User: What is the target, and where does the antibody sit on it?

Model: It is a winged helix-turn-helix transcriptional regulator from Bacillales, possibly one domain of it. The starting antibody Fv covers a helix and the following loop, plus stretches near both termini. Structures and effects here all come from computational prediction, not measurement.

User: These are the starting sequences.

Target: MTCVNDKGQLSPTQRKLLEVIDNNSLSIEKISEQTGLPMFKVRSNLREMNQNGIILEQDGLYRINP

Antibody: VH: QVQLQQPGTELVNPGASLKMSCKTSGYTGDRVKIHWVKQTPGQGLEWIGAIILKSGSTSYSQKFKGKATLTTDTSSSTAYMQLSSLTSEDSAVYYCARSKLLSMGYWGQGTSVTVSS VL: QIVLTQSPSSLAVSVGEKVTLSCKSSQSLVRPQNGMIYLAWYQQKSGRSPKLLLHWLSIRDSGVPDRFTGSGSGTDFTLTISSVKAEDLAVYYCQQINNGISTFGGGTKLEIK

Here is the predicted structure of the unmutated complex.
Amino acid sequence: MTCVNDKGQLSPTQRKLLEVIDNNSLSIEKISEQTGLPMFKVRSNLREMNQNGIILEQDGLYRINP
Amino acid sequence: QVQLQQPGTELVNPGASLKMSCKTSGYTGDRVKIHWVKQTPGQGLEWIGAIILKSGSTSYSQKFKGKATLTTDTSSSTAYMQLSSLTSEDSAVYYCARSKLLSMGYWGQGTSVTVSS
Amino acid sequence: QIVLTQSPSSLAVSVGEKVTLSCKSSQSLVRPQNGMIYLAWYQQKSGRSPKLLLHWLSIRDSGVPDRFTGSGSGTDFTLTISSVKAEDLAVYYCQQINNGISTFGGGTKLEIK
Repeated sequence: MTCVNDKGQLSPTQRKLLEVIDNNSLSIEKISEQTGLPMFKVRSNLREMNQNGIILEQDGLYRINP
Repeated sequence: QVQLQQPGTELVNPGASLKMSCKTSGYTGDRVKIHWVKQTPGQGLEWIGAIILKSGSTSYSQKFKGKATLTTDTSSSTAYMQLSSLTSEDSAVYYCARSKLLSMGYWGQGTSVTVSS
Repeated sequence: QIVLTQSPSSLAVSVGEKVTLSCKSSQSLVRPQNGMIYLAWYQQKSGRSPKLLLHWLSIRDSGVPDRFTGSGSGTDFTLTISSVKAEDLAVYYCQQINNGISTFGGGTKLEIK
């Protein structure tokens, strides 16, 4: 939903996810382990962020879109 | 706790090459990027380039292509910058910085390079 | 190549005053695919390394006081210090990142009267 841009903000959950994948490429399982968030919440937020172009997915691994 | 270690001072002769190090501690993620930044006394910051520590993938400012060469040693979490054909114009402080959410979130203390006149 | 122009080059203000520092880009920094602006601000005190203040236009780095705010759109960006403190004496730089290539603005020197 909300992106960081000239008018938008990241949600608290989205910020936590970005901090965990910062400088890395991680699977949903690893992101869930490191954030302590349930898999369904991680999956839904990563899908939204990917659709908004904030992150990239390749072969099940997620990273920040540079 | 992220730290970047750089040598403090390098005194070099004109025409020589200099290879300086930037050792980062702790974190070894596959997308860690080390940036290099030049600052001449009394002047601002100039971005030189960056390298992904694990893959060795580089990007360079057009101004520094041919002057700077970036490499890495992933086994020691160290990035290197080599400056070639040194002149007095290369006398400056050179910072390395490590990526944090795409920005330069962690900075070394800088290497002061003096090219003798 | 994206050029960032900062103004003023220097200014002096009293403690407690509001300060606005300008950074203008030679082309839009809005990413078409996601609307994001990857603009950062750095503070550098004399003899010290730069310190990240804000990134992604308006997100403060951890530990940065909330008197520092970033805003802007398109090509015009502002760093605001709502109530300047003596410790804010520094040079401030904006920075952009586009397709793995970065540039800095020329800096604004903030002095305290």

How are residues labelled?

Model: H: and L: mark the heavy and light chains, and target residues have no prefix. Numbering is sequential along each chain. Each variant is built on, and compared with, the current lead, initially the starting design.

User: H:Tyr27 hydrogen-bonds to Asn24, H:Leu102 rests on Ile64 and Pro66, and L:Leu57 touches Asp6. What do H:Tyr27Leu, H:Leu102Phe and L:Leu57Ile do?

Model: Computed binding goes down. The phenylalanine adds Asn65, but the other two positions disengage and H:Ser99 loses its bonds to Asn23, which probably outweighs that gain.

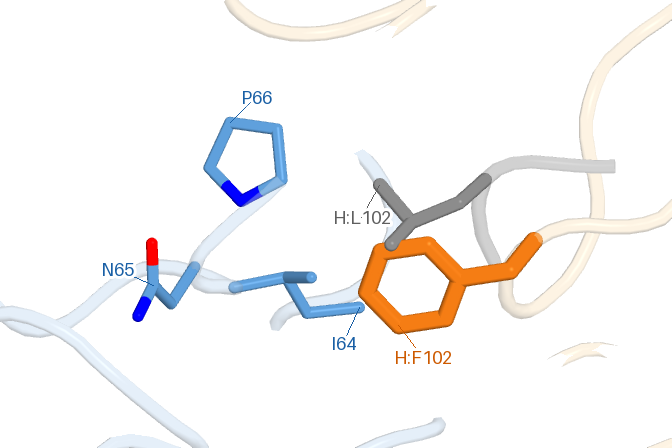
H:Leu102Phe beside Ile64, Asn65 and Pro66, with the old side chain gray, the new orange and the target blue. These views use one predicted model apiece and draw its polar contacts as dashes; the text counts only contacts that most of the models share.

User: H:Val32 lies against Asn23, and L:Met36 against Val4. What about H:Val32Leu with L:Met36Tyr?

Model: The pair is expected to enhance affinity and becomes the current lead. H:Leu32 adds a backbone hydrogen bond with Asn23, while the tyrosine spreads over Cys3, Asn5, Lys7 and Ile54. Either could help, despite two lost bonds to Asn24.

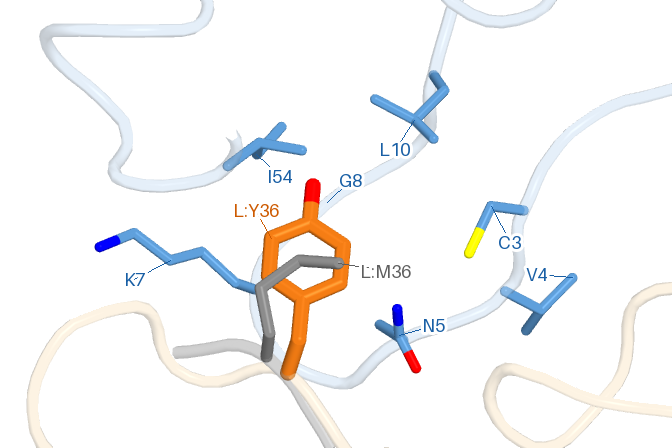
L:Met36Tyr with Cys3, Val4, Asn5, Lys7 and Ile54.

User: H:Arg31 contacts Asn23, Asn24 and the like-charged Arg63, while L:Gly35 grazes Asp6 and Lys7. And H:Arg31His with L:Gly35Asn?

Model: Computed binding holds level. Histidine eases the charge conflict and bonds to Ser25, and the asparagine meets Val4, without evident benefit.

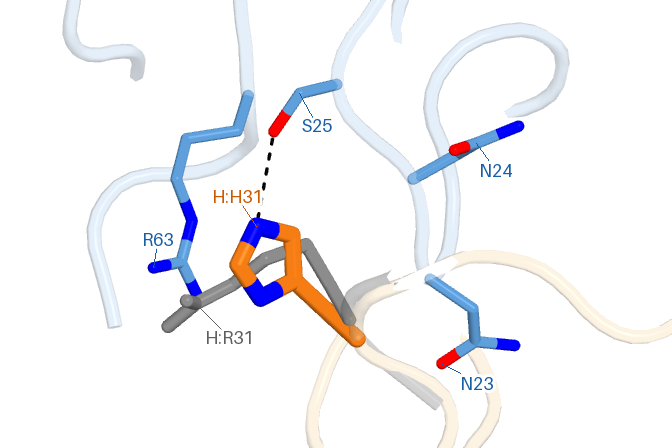
H:Arg31His among Asn23, Asn24, Ser25 and Arg63.

User: What if H:Arg31Lys comes with L:Tyr36Leu, replacing the ring on Ile54 and the N-terminal segment?

Model: Little change in affinity is expected. Lysine preserves arginine's contacts and charge, and leucine still reaches Asn5 and Ile54, so a ring may be optional there.

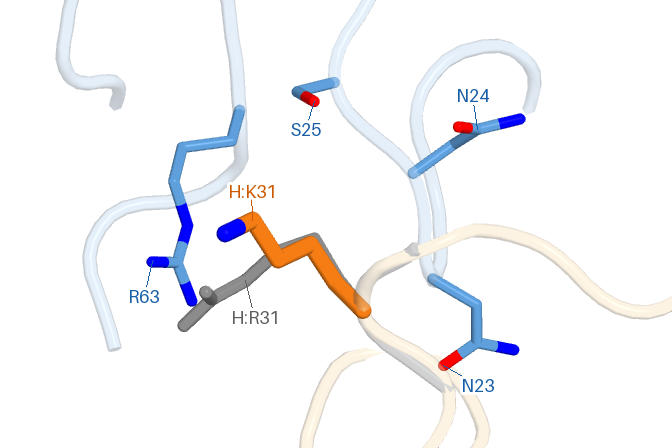
H:Arg31Lys near Asn23, Asn24 and Arg63.

User: H:Tyr27 now bonds to the backbone of Asp22 and Asn23, L:Ser58 to that of Val4, and L:Tyr36 covers Ile54. How do H:Tyr27Asn, L:Tyr36Asp and L:Ser58Asn fare?

Model: They are computed to be unfavorable. The antibody shifts, H:Asn27 detaches, and L:Asp36 and L:Asn58 bond to the backbone of Val4 and Asn5, respectively. Losing the hydrophobic cover on Ile54 plausibly contributes.

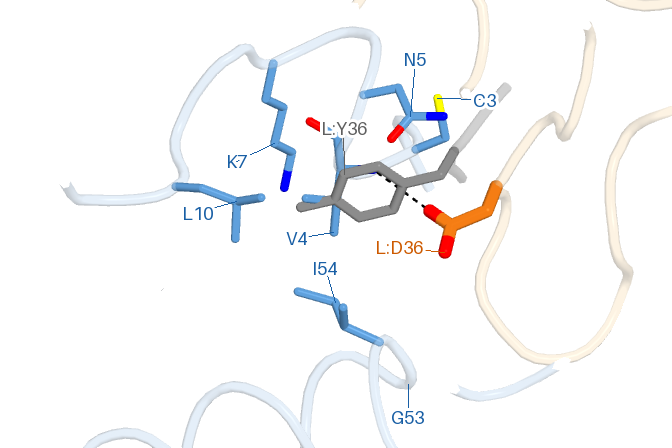
L:Tyr36Asp with Val4, Asn5 and Ile54.

User: H:Gly29 skims Asn23 and Asn24, H:Ser99 bonds twice to Asn23, and H:Leu102 sits on Ile64 and Pro66. What follows from H:Gly29Ala, H:Ser99Asp and H:Leu102Tyr?

Model: Computed binding goes down sharply. Alanine touches Asn23, but the tyrosine misses Pro66. The aspartate loses serine's side-chain bond and brings negative charge close to Asp22, a likely source of repulsion.

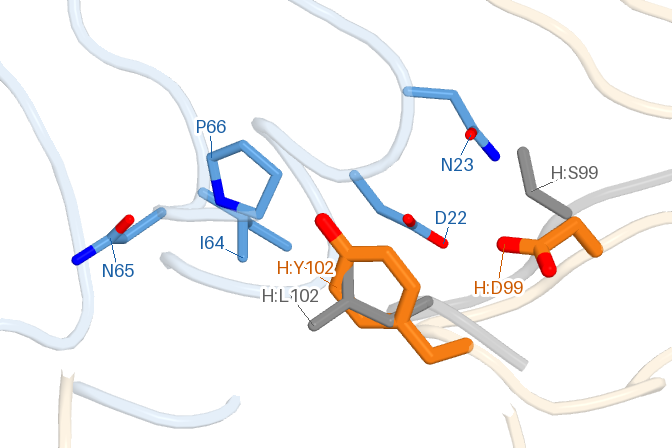
H:Leu102Tyr and H:Ser99Asp with Asp22, Asn23, Ile64 and Pro66.

User: H:Leu101 lies along Leu18, Glu19 and Asp22, whereas L:Ile37 only brushes Asn5. What about H:Leu101Ala and L:Ile37Leu?

Model: These are expected to reduce affinity greatly. Alanine retains just the backbone bond to Asp22, L:Leu37 has no lasting partner, and the antibody moves. Uncovering the helix is the likelier cause.

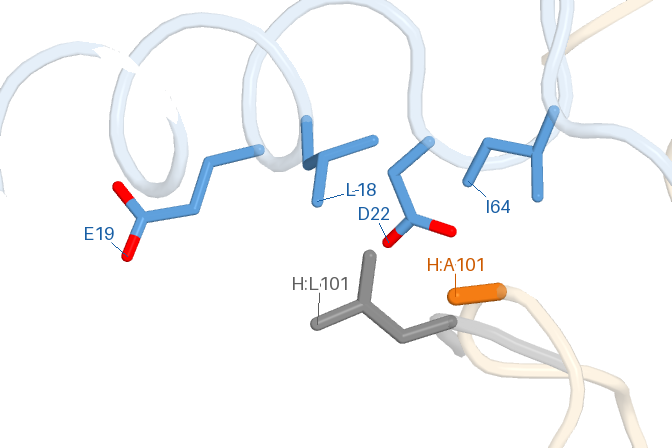
H:Leu101Ala beside Leu18, Glu19 and Asp22.

User: H:Tyr27 and H:Leu32 both hold Asn23. Do H:Tyr27Lys and H:Leu32Ile matter?

Model: The pair is computed to be roughly neutral. Lysine only grazes Glu19 and isoleucine Asn23, but new bonds from H:Asp30 to Asn24 and H:Lys33 to Asn23 may compensate.

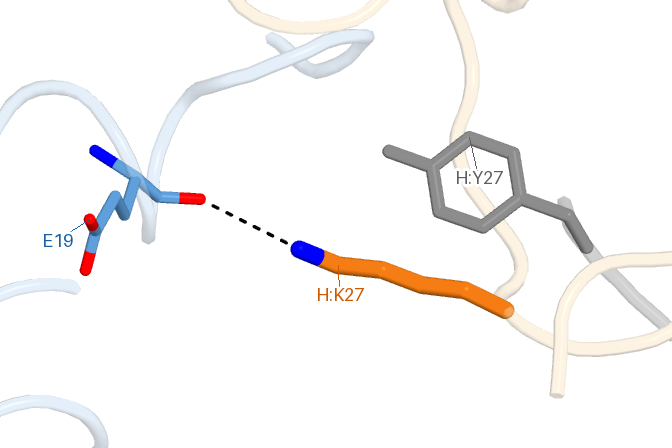
H:Tyr27Lys near Glu19, with the old binder laid onto the new pose.

User: H:Leu101 lines the helix, L:Trp56 covers Cys3, Leu18 and Ile54, and L:Ile59 touches Cys3 and Arg15. What of H:Leu101Trp, L:Trp56Ile and L:Ile59Asp?

Model: The combination is computed to be strongly unfavorable. H:Trp101 reaches Leu10 and Ile64, and L:Asp59 forms a salt bridge with Arg15, yet L:Ile56 offers only a backbone bond to Asn5. The lost light-chain ring is a suspect, though crowding by H:Trp101 is possible.

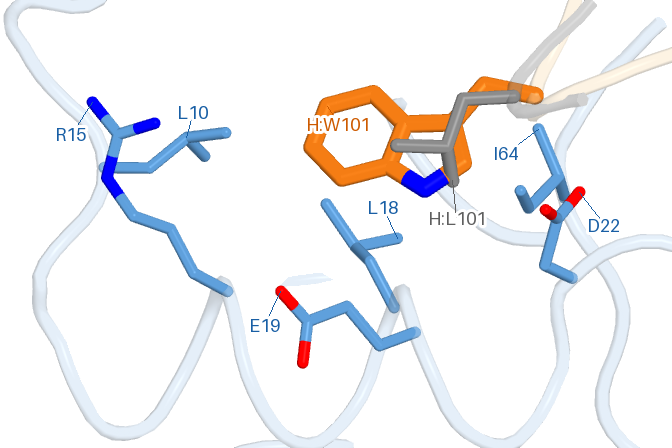
H:Leu101Trp with Leu10, Leu18, Asp22 and Ile64.

User: L:Gly35 hardly meets Asp6 and Lys7, and L:Leu57 hardly meets Val4 and Asn5. What happens with L:Gly35Asn and L:Leu57Glu?

Model: Computed binding goes up, making this the current lead. The asparagine hydrogen-bonds with Asn52, the glutamate pairs with Lys7, and L:Tyr38 settles on Asn65 and Pro66. L:Asn35 did not engage Asn52 earlier, so the replacements may cooperate.

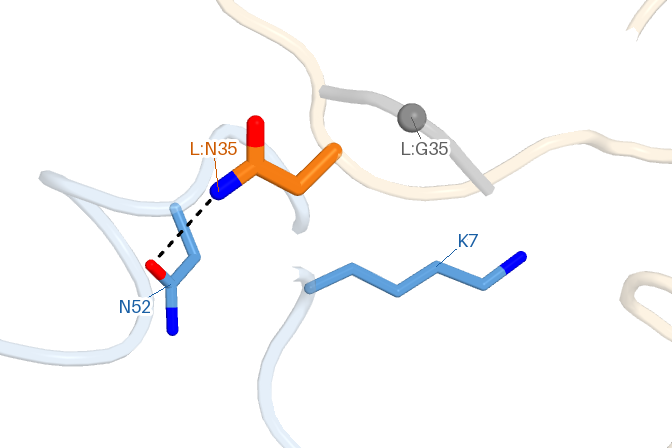
L:Gly35Asn with Lys7 and Asn52.

User: L:Tyr36 now bonds to the Gly8 backbone and covers Leu10 and Ile54, while L:Ile59 skims Leu10 and Arg15. And L:Tyr36Val with L:Ile59Val?

Model: That is expected to reduce affinity. L:Val59 touches Leu10, but L:Val36 keeps only Ile54, probably being too short to span the patch.

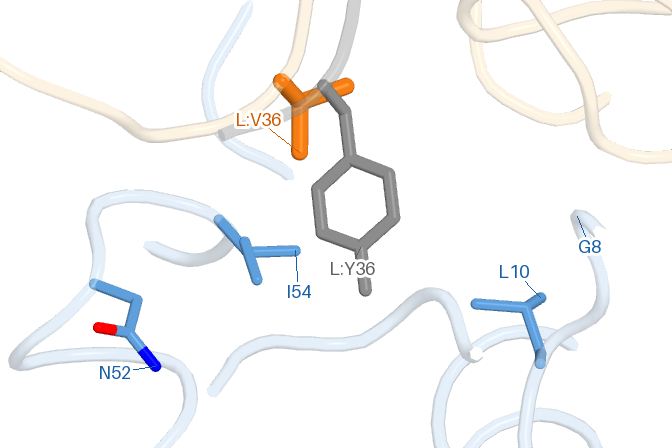
L:Tyr36Val with Gly8, Leu10 and Ile54.

User: H:Asp30 bonds to Asn23, Asn24 and Ser25. What about H:Asp30Asn, plus L:Ile59Phe at that loose contact with Leu10 and Arg15?

Model: Computed binding stays about the same. Asparagine preserves all three bonds, so the charge seems dispensable. Phenylalanine settles on Leu10 and Arg15 without apparent gain.

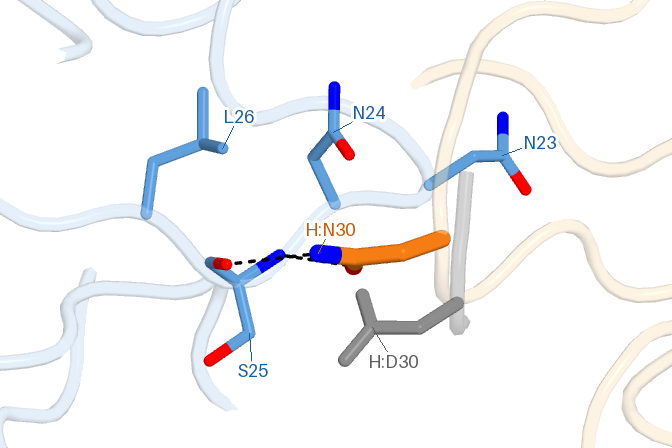
H:Asp30Asn beside Asn23, Asn24 and Ser25.

User: H:Arg31 spans Asn23, Asn24 and Arg63, and H:Ser99 bonds twice to Asn23. How do H:Arg31Asn and H:Ser99Gly compare?

Model: They are computed to be unfavorable. Asparagine bonds to Ser25 but leaves Asn24 and Arg63, and glycine has no hydroxyl for Asn23. Either loss could be responsible.

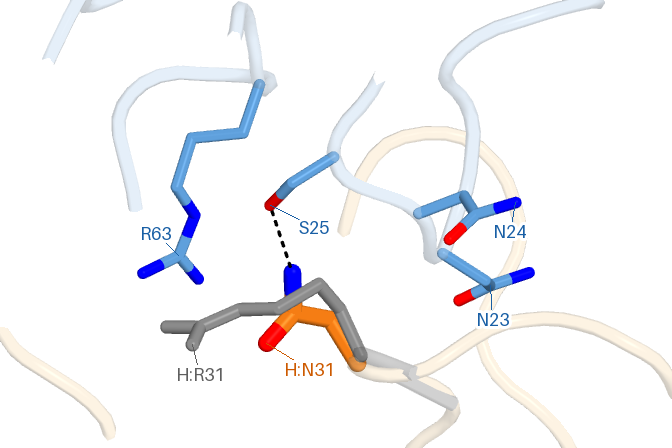
H:Arg31Asn with Asn23, Asn24, Ser25 and Arg63.

User: H:Gly29 and H:Lys33 lie at the fringe of Asn23, and H:Arg31 faces Arg63. What do H:Gly29Leu, H:Arg31His and H:Lys33Tyr give?

Model: Affinity is expected to remain similar. Leucine rests on Asn23 and Asn24, histidine bonds to Ser25 and Arg63, and tyrosine brushes Arg63 and Pro66. The added contacts leave this result unexplained.

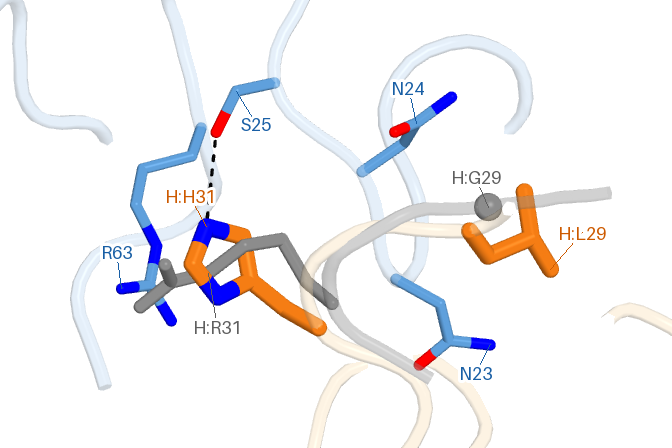
H:Arg31His and H:Gly29Leu with Asn23, Asn24, Ser25 and Arg63.

User: L:Tyr38 touches Ile54, Asn65 and Pro66 and bonds to the Asn65 backbone, while L:Glu57 pairs with Lys7. What about L:Tyr38Phe and L:Glu57Asp?

Model: Computed binding goes down. The salt bridge survives, but phenylalanine scarcely reaches Asn65 and L:Asn35 loses its side-chain hold on Asn52. The missing hydroxyl may have anchored this loop.

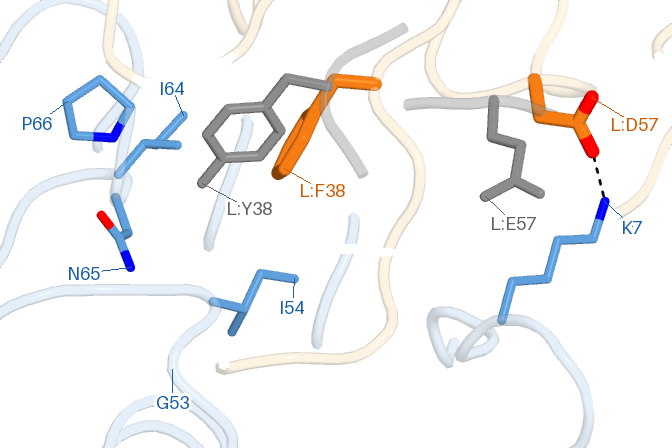
L:Tyr38Phe and L:Glu57Asp with Lys7, Ile54, Asn65 and Pro66.

User: H:Gly29 skims Asn23 and Asn24, H:Arg31 faces Arg63, and H:Leu101 touches Leu18 and Asp22. What about H:Gly29Leu, H:Arg31His and H:Leu101Tyr?

Model: This set is computed to be favorable and becomes the current lead. Leucine and histidine repeat their earlier contacts, while tyrosine adds Glu19 and Ile64. The first two were neutral alongside H:Lys33Tyr, which points to H:Tyr101, although omitting H:Lys33Tyr could also matter.

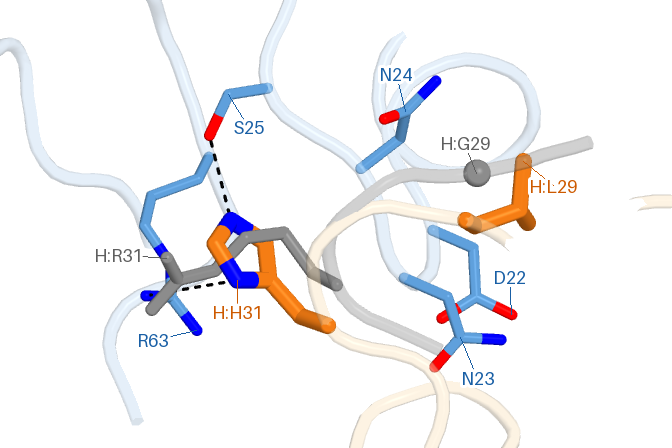
H:Arg31His and H:Gly29Leu with Asp22, Asn23, Asn24, Ser25 and Arg63.

User: H:Asp30 engages Asn23 through Ser25, and H:Ser99 still holds Asn23. What do H:Asp30Ser and H:Ser99Tyr do?

Model: They are expected to reduce affinity substantially. H:Ser30 bonds to Asn24 and Ser25 but loses Asn23, H:Tyr99 keeps only its backbone bond, and H:Tyr101 leaves Ile64. A bulky ring probably fits poorly in serine's place.

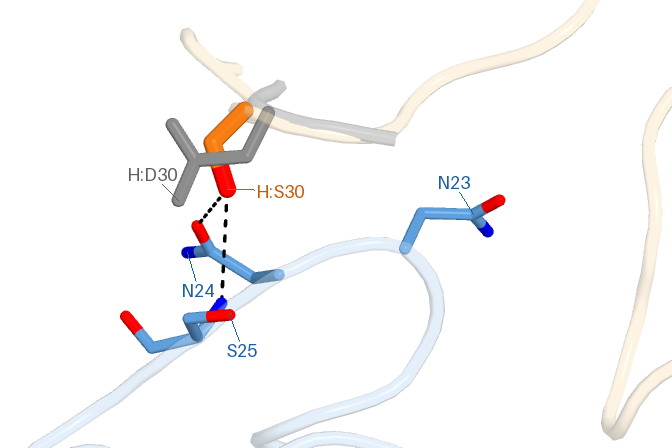
H:Asp30Ser beside Asn23, Asn24 and Ser25.

User: H:Leu29 rests on Asn23 and Asn24, and L:Trp56 on Leu10, Leu18, Ile54 and Ile64. And H:Leu29Ile with L:Trp56Tyr?

Model: Computed binding goes down. Isoleucine keeps only Asn23 and tyrosine only Ile54, while H:His31 loses its bond to Arg63. The smaller ring likely cannot cover the hydrophobic patch.

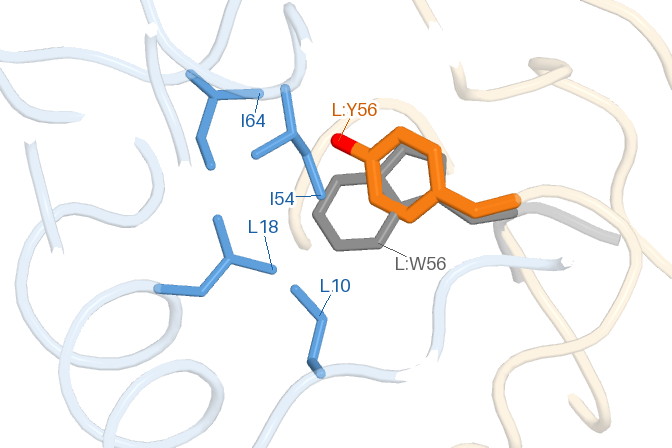
L:Trp56Tyr with Leu10, Leu18, Ile54 and Ile64.

User: Which design comes out best overall?

Model: The one carrying H:Gly29Leu, H:Arg31His, H:Val32Leu, H:Leu101Tyr, L:Gly35Asn, L:Met36Tyr and L:Leu57Glu. Its computed binding is far above the start's, with a confidently predicted interface.

Final sequences: VH: QVQLQQPGTELVNPGASLKMSCKTSGYTLDHLKIHWVKQTPGQGLEWIGAIILKSGSTSYSQKFKGKATLTTDTSSSTAYMQLSSLTSEDSAVYYCARSKYLSMGYWGQGTSVTVSS VL: QIVLTQSPSSLAVSVGEKVTLSCKSSQSLVRPQNNYIYLAWYQQKSGRSPKLLLHWESIRDSGVPDRFTGSGSGTDFTLTISSVKAEDLAVYYCQQINNGISTFGGGTKLEIK

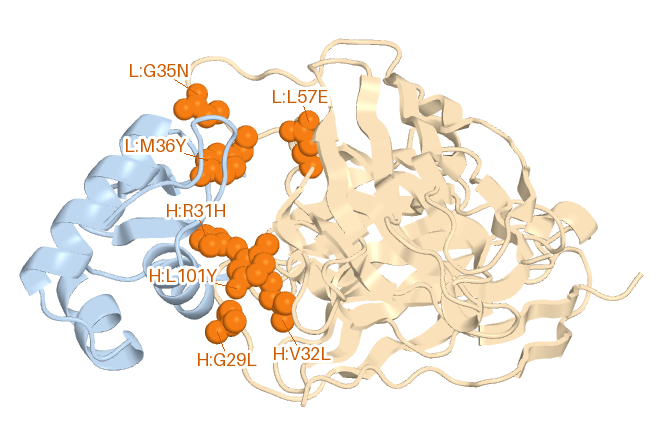
The final complex, target pale blue and binder pale orange, with side chains that differ from the start as orange spheres.

User: What does this target want from a binder?

Model: The predictions favor broad cover of Leu10, Leu18, Ile54 and Ile64, supplied by L:Trp56, L:Tyr36 and H:Tyr101, with H:Leu102 on Ile64 and Pro66. Around Asp22 to Ser25 they favor hydrogen bonding: a small hydroxyl at H:99, aspartate or asparagine at H:30, and histidine at H:31 facing Arg63, with leucines at H:29 and H:32 alongside. On the light chain, they favor L:Asn35 for Asn52 and the L:Tyr38 hydroxyl for Asn65. L:Glu57 is less certain, since its salt bridge is not among the final contacts.

They disfavor smaller residues at L:56, alanine at H:101, valine or aspartate at L:36, larger rings at H:102, and acid, bulk or glycine at H:99. Because replacements always came in groups, each individual preference remains an inference.